# Shaping a minibinder against methylated-DNA–protein-cysteine methyltransferase

The target is the DNA repair protein methylated-DNA–protein-cysteine methyltransferase: MSELSKLTIKVPIGLLEITATDEAIVGVKPANHGENVEANDLAQKCKTELEEYFAGKRKNFDLPLADEGTDFQKQVWEQLQLIPYGQTRTYGEIAKMMGKPKASRAIGMANHNNPILILVPCHRVIGADGSLTGYAAGIEAKKYLLEFEKKNK

The starting design is a 68-residue minibinder: MRARYRYDVYFPLDGLVITFYLETNDLEEFKRFVRRVARRYGVPLDSIRARRSRPGVRRTIRPLDLDQ

Folding the sequences together gives this model.
């Protein structure tokens, strides 16, 4: 593991900590405290793209991501990135798209364990009844992101 | 194998995602391939997503710019 850079940004859903190697974004996660540690160029690029996203100016990201996780987790996180901005899918729909129609519960677990919030858009997956449970940054953040994307679609 | 990158291409079709990949150094050949497949299956070009990867690093999946 290369040296990790950390950069905290303030966005409408709270504080987010970006972690990156010199080659890839490793994490985007909720943070309780905001201090900026000297960040590499990639963490700064991620910050810029997230700021553009929250400004309504960016719908797609152009960043290298760490390819870490179980094969199943990586397949789920890949499917999340295929959900268009401003749209949602149910866990069952993701299961069908993966060709694994009986895996909805396992997909929910992988969605919850997403290490790179927003760039891997786990907020776009909802329950069959429209429920917003299962988001790592909490229901209020998920609701905000969905409403924000719908407004800026 | 002499290509430096792997390209994964994602075609949404009838509630599924059909995936192809190509390892190539020639981006324009890759784009021509994608257009041909999209036409064959009737997939709108603006619905197609792609990513480039190398060992240990994958880029974000994003719309493929297929300027014609």
């Amino acid at each position: 593991m290369s040296e990790l850079s950390k950069l905290t940004i303030k966005v409408p859903i709270g504080l987010l900590e970006i972690t990156a190697t010199d080659e890839a974004i490793v994490g985007v996660k909720p943070a309780n405290h905001g201090e900026n540690v000297e960040a590499n160029d990639l963490a700064q690029k991620c910050k810029t793209e997230l700021e553009e996203y929250f400004a309504g100016k960016r719908k797609n990201f152009d960043l290298p991501l760490a390819d870490e996780g179980t094969d199943f987790q990586k397949q789920v996180w890949e499917q999340l990135q295929l959900i268009p901005y401003g749209q949602t899918r149910t866990y069952g729909e993701i299961a069908k798209m993966m060709g694994k129609p009986k895996a909805s519960r396992a997909i929910g677990m992988a969605n919850h364990n997403n290490p790179i919030l927003i760039l891997v858009p786990c907020h776009r997956v909802i329950g069959a009844d429209g429920s917003l449970t299962g988001y790592a940054a909490g229901i209020e953040a998920k609701k905000y992101l969905l409403e924000f994307e719908k407004k800026n679609k | 194998m002499r290509a430096r990158y792997r390209y994964d291409v994602y075609f949404p079709l009838d509630g599924l995602v059909i995936t192809f990949y190509l390892e190539t150094n020639d981006l324009e050949e890759f784009k021509r391939f994608v257009r041909r497949v999209a036409r064959r299956y009737g997939v709108p070009l603006d619905s197609i997503r792609a990513r480039r990867s190398r060992p240990g690093v994958r880029r974000t999946i994003r719309p493929l710019d297929l300027d014609q």

The site includes a loop and a neighbouring helix. Binder residues 56 to 63, comprising the fourth strand and its flanking loops, run along the target loop from Asn60 to Asp67, making backbone hydrogen bonds and salt bridges. Binder Tyr10, Arg51 and Ile61 meet the target helix that carries Glu78, Gln81 and Leu82.

All structures and outcomes are computed rather than measured, with each effect judged by comparing predicted interfaces. Every round edits the current lead, initially the starting design, and is compared with it.

## The target loop around Asp62

Round 1 introduces R59A/T60W, and the predicted complex is weaker. In the lead, binder Arg59 forms a salt bridge with target Asp62, while binder Thr60 hydrogen-bonds to the backbone of target Phe61 and Leu63. The variant cannot be placed reliably and is dropped. Tryptophan may be too bulky so near the backbone, but the two effects cannot be separated.

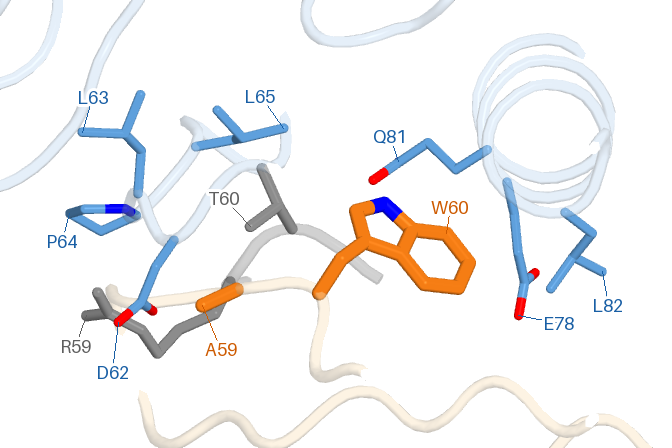
R59A/T60W is laid onto the earlier pose near target Asp62 and Leu63, with old side chains gray, new ones orange and target residues blue. The close-ups each come from a single predicted structure, whose polar contacts are dashed; some don't hold up in repeat predictions, and the text doesn't count them.

Round 2, R54K/R59K, is classified by prediction as affinity-reducing. Binder Arg54 only grazes target Glu23, whereas binder Arg59 pairs with target Asp62. Lysine preserves both charges, yet no dependable binding geometry emerges, suggesting that charge alone is insufficient.

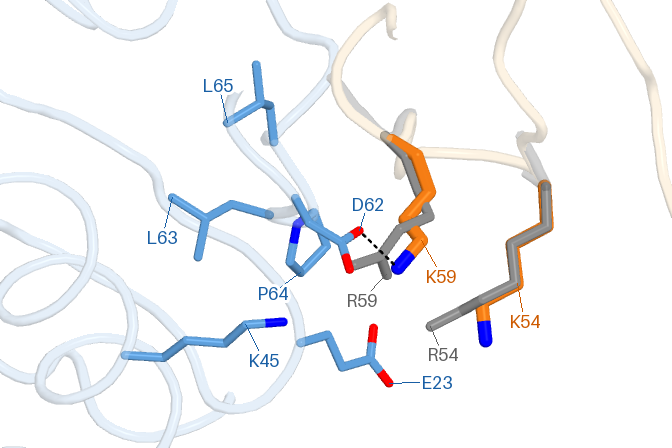
R54K/R59K is shown with target Glu23, Lys45 and Asp62.

## The surface around Leu82, Pro84 and Met97

In round 3, the affinity of P12M/R49W is estimated to be far higher than that of the current lead. Binder Pro12 had no lasting contact, and Arg49 only brushed target Pro84. Now Met12 rests against target Met97, and Trp49 covers target Leu82 and Pro84. Binder Val17 also gains contact with target Gln79 and a backbone hydrogen bond to target Met97, although binder Gly56 loses its bond to target Asp67. Burial of more nonpolar surface plausibly explains the joint gain, and both edits are carried forward.

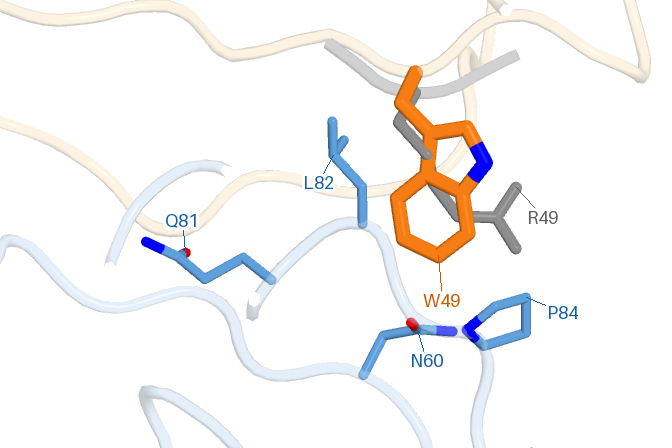
R49W is shown with target Leu82 and Pro84.

## The fourth strand and the helix contacts

In round 4, V57T falls far short of the current lead in predicted binding. Binder Val57 lies against target Pro64, and the threonine variant has no trustworthy placement. The two side chains are similar in size, so the likely cost is a hydroxyl in a nonpolar contact.

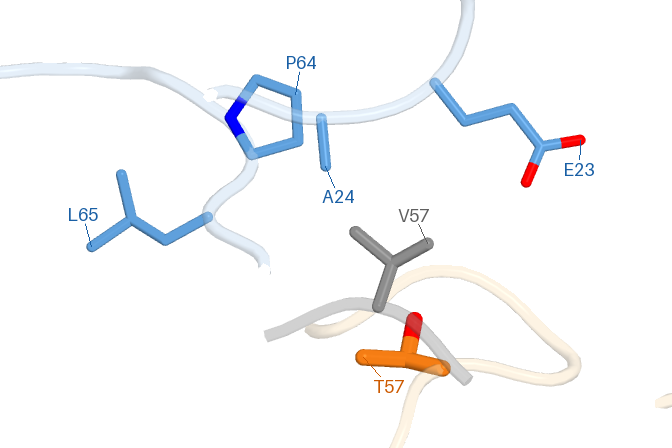
V57T is laid onto the earlier pose beside target Ala24 and Pro64.

When Y10A/R59Y is introduced in round 5, the modelled complex is much weaker. Binder Tyr10 hydrogen-bonds to target Glu78 and leans on both it and Leu82. Alanine removes that ring, while tyrosine at binder position 59 cannot form the salt bridge to target Asp62. The variant's position is uncertain, and either edit could be responsible.

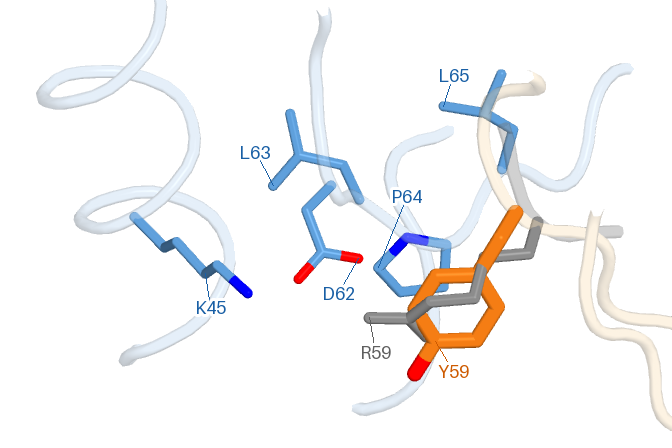
R59Y is shown with target Asp62 and Pro64.

Round 6, Y10V/V17A/R54V, is predicted to be strongly affinity-reducing. Binder Tyr10 and Val17 both touch target Leu82 in the lead, while binder Arg54 has no stable partner. Shrinking two contacting side chains may leave the helix poorly covered, though there is no reliable complex to confirm this.

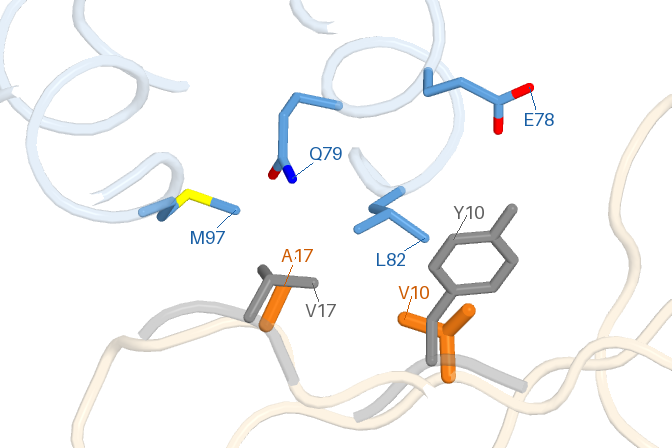
Y10V/V17A is shown with target Glu78, Gln79, Leu82 and Met97.

In round 7, the estimated affinity of R59Y/I61H/R62Y is far below that of the current lead. The edits remove both binder arginines that pair with target Asp62, and put a polar ring where binder Ile61 fits against target Glu78, Gln81 and Leu82. No convincing arrangement results, and the loss cannot be assigned to one edit.

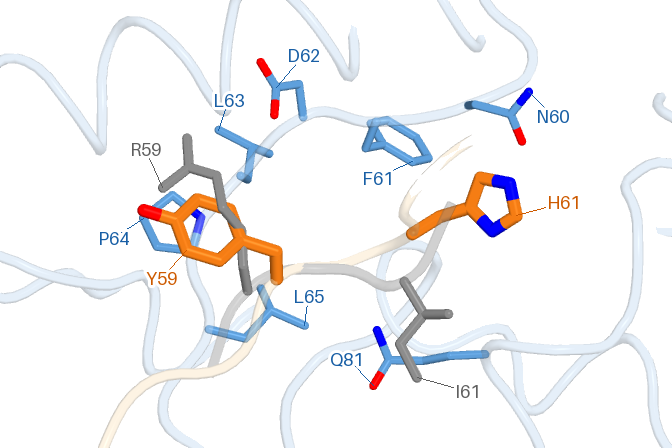
R59Y/I61H is shown with target Asp62, Pro64 and Gln81.

In round 8, Y10K greatly underperforms the current lead in computed binding, leaving the docking uncertain. Lysine could in principle pair with target Glu78, but it lacks the broad face that tyrosine presents to target Glu78 and Leu82. This single edit suggests that packing matters more here than complementary charge.

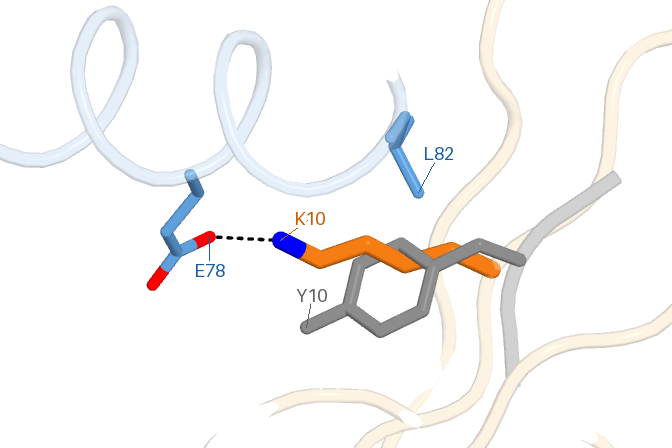
Y10K is shown with target Glu78 and Leu82.

## The polar helix residues Gln79 and Glu78

With V17T in round 9, the predicted complex is tighter. Binder Thr17 keeps the backbone bond to target Met97 and gives up valine's packing against target Leu82 and Met97, but adds a hydrogen bond to target Gln79. Compared with round 4, the same substitution probably fares better because the hydroxyl finds a partner. V17T joins the lead.

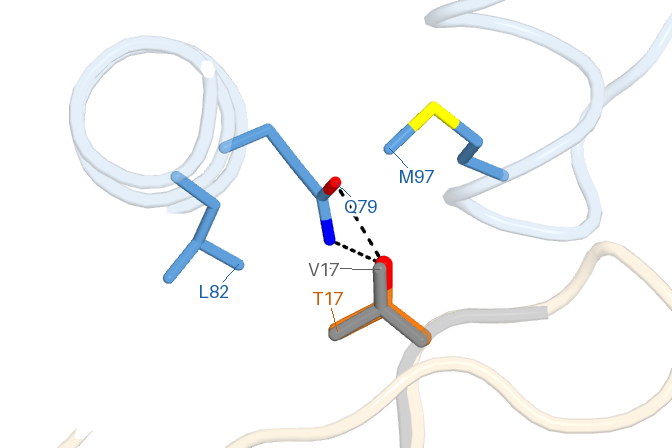
V17T is shown with target Gln79, Leu82 and Met97.

Round 10, R51H, is computed to be strongly affinity-reducing. Binder Arg51 forms a salt bridge with target Glu78. Histidine, shorter and mostly uncharged, probably cannot replace it, and the variant finds no well-defined placement.

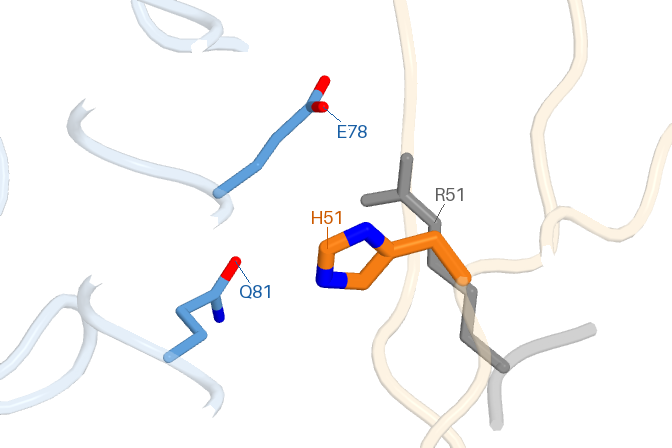
R51H is shown with target Glu78 and Gln81.

## The target backbone from Phe61 to Leu65

In round 11, the affinity of T60N/R62K is estimated to be close to that of the current lead. Binder Asn60 trades threonine's hydrogen bond to the target Phe61 backbone for bonds to target Gln81 and the Leu119 backbone. Binder Lys62 retains the salt bridge to target Asp62. The new bonds bring no evident net gain, and the lead is unchanged.

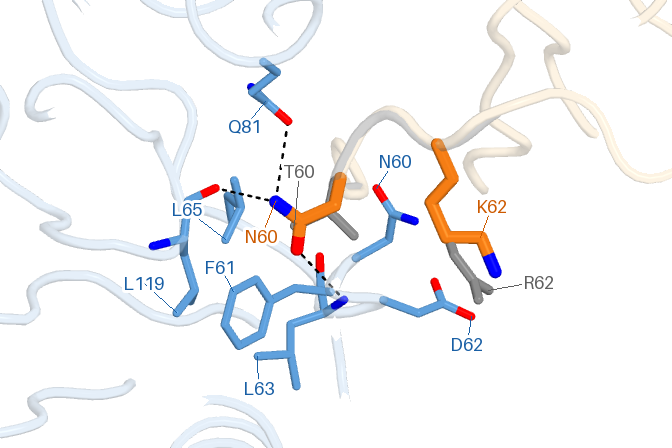
T60N/R62K is shown with target Asp62, Gln81 and Leu119.

In round 12, R59D parallels the current lead in predicted binding. Binder Asp59 loses the salt bridge to target Asp62 and scarcely reaches the loop, but a positive charge near target Lys45 is also gone. Meanwhile, binder Arg54 pairs with target Glu23, and binder Gly56 regains its bond to target Asp67. These changes may cancel, and the edit is not kept.

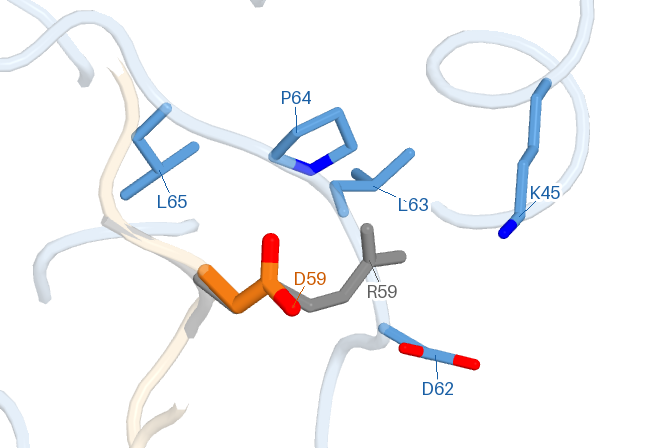
R59D is shown with target Lys45, Asp62 and Pro64.

When round 13 introduces Y10F/R59D/T60N, the modelled complex is tighter. Binder Phe10 still lies against target Glu78 and Leu82, without tyrosine's hydrogen bond. Binder Asp59 and Asn60 repeat their contacts from the preceding rounds, and the links to target Glu23 and Asp67 reappear. Because Y10F is not tested alone, the gain may belong to it or to the combination. All three edits are carried forward.

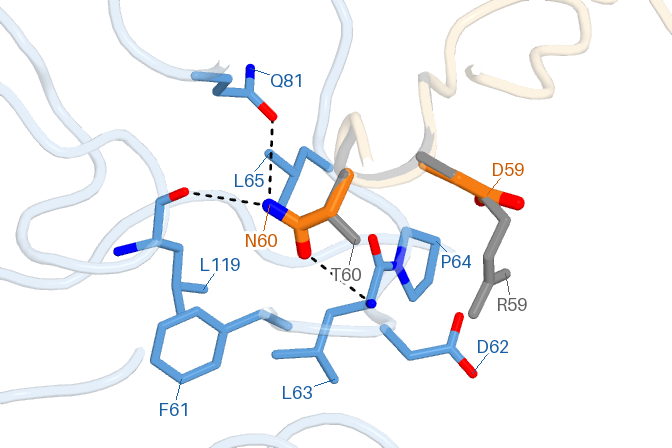
R59D/T60N is shown with target Leu63, Gln81 and Leu119.

## The flanks at Pro84, Asp67 and Met97

Round 14, L16I/W49V/R54W, is classified by prediction as strongly affinity-reducing. Binder position 16 remains marginal, while Val49 hardly reaches target Leu82 and loses target Pro84. Binder Trp54 exchanges the salt bridge with target Glu23 for contact with target Pro64, and some contacts with target Asp67 and Glu78 disappear. Losing the large ring at position 49 is a plausible contributor, but is not isolated.

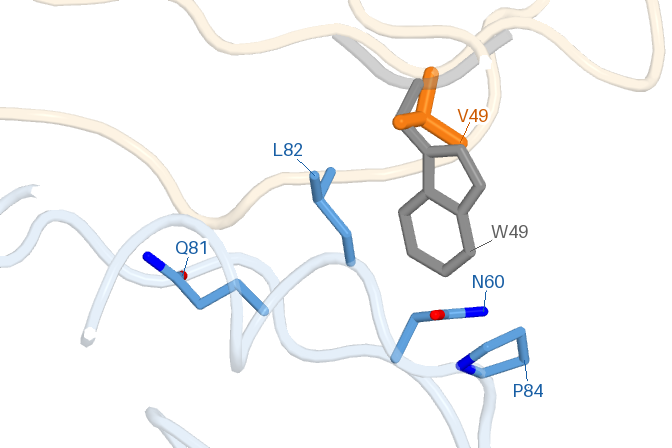
W49V is shown with target Leu82 and Pro84.

In round 15, the estimated affinity of R58E/N60Q is far lower than that of the current lead. Binder Arg58 pairs with target Asp67, which glutamate would be expected to repel. Glutamine may also be too long to reproduce the hydrogen bonds of binder Asn60. Without a reliable structure, both explanations remain tentative.

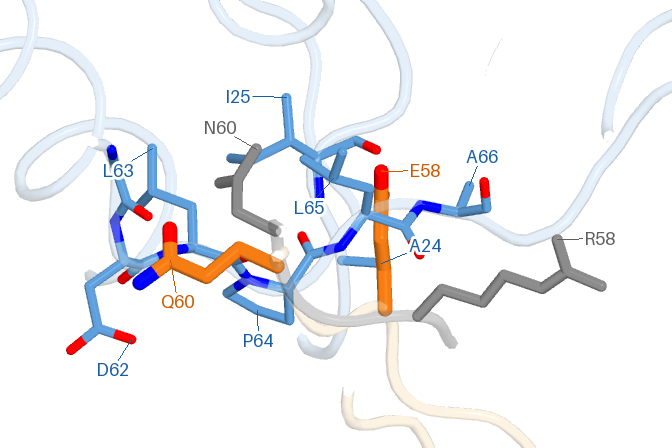
R58E/N60Q is laid onto the earlier pose along target Phe61 to Ala66.

In round 16, N25D/R40E/V57I roughly matches the current lead in predicted binding and is not adopted. Binder positions 25 and 40 make no persistent target contact before or after. Ile57 keeps valine's contacts with target Ala24 and Pro64 and also reaches Glu23, suggesting room for a slightly larger nonpolar group.

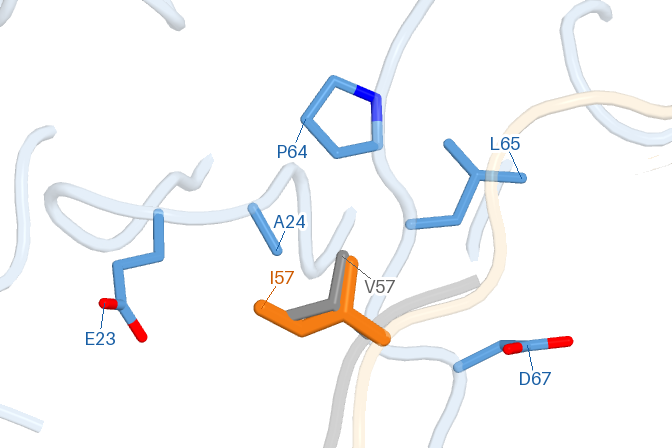
V57I is shown with target Glu23, Ala24 and Pro64.

When T17N is introduced in round 17, the predicted complex is weaker. Binder Asn17 keeps the hydrogen bonds to target Gln79 and Met97 and adds contact with target Leu82, so the contacts do not explain the decline. Threonine stays.

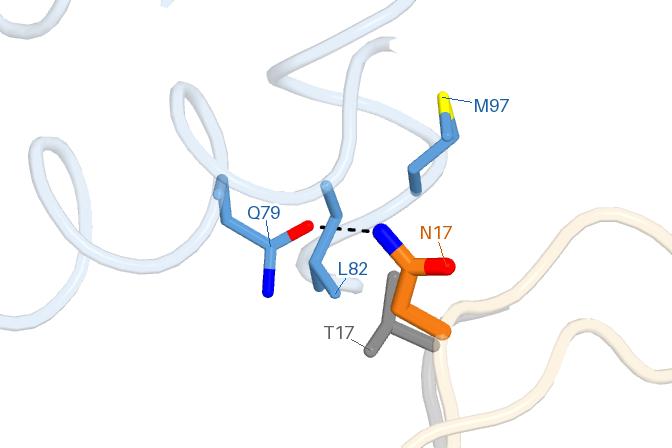
T17N is shown with target Gln79, Leu82 and Met97.

## The whole interface

The best design comes from round 13, carries Y10F/P12M/V17T/R49W/R59D/T60N, and is predicted to bind far better than the start: MRARYRYDVFFMLDGLTITFYLETNDLEEFKRFVRRVARRYGVPLDSIWARRSRPGVRDNIRPLDLDQ

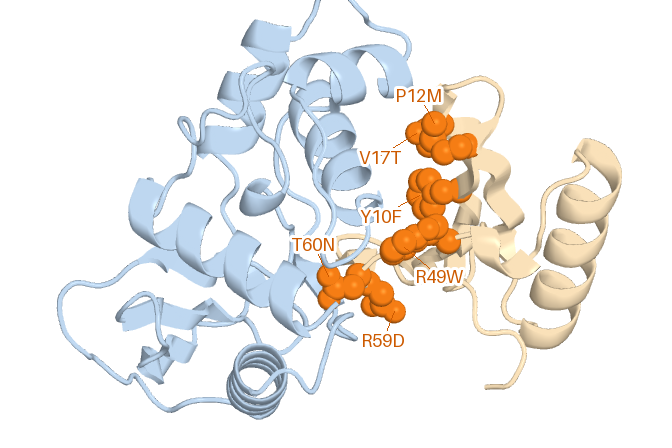
The final complex shows the target in pale blue and the binder in pale orange, with side chains changed from the start as orange spheres.

On the target's helical surface, the predictions favor broad nonpolar cover: an aromatic ring at binder position 10 against target Glu78 and Leu82, plus the jointly introduced Met12 and Trp49. They also favor polar groups with well-placed partners, namely binder Thr17 for target Gln79 and binder Arg51 for target Glu78.

Along the target loop, the favored designs keep backbone pairing through binder positions 58 and 60. They carry valine or isoleucine at 57, arginine at 58, a compact hydrogen-bonding threonine or asparagine at 60, and isoleucine at 61, although the evidence at the last three comes only from combined edits. Binder position 59 can give up its salt bridge, at least for aspartate.

In the binder, the predictions argue most directly against lysine at 10, asparagine at 17, histidine at 51 and threonine at 57. Less directly, they discourage small side chains at 10 and 49, negative charge at 58 and larger side chains at 60.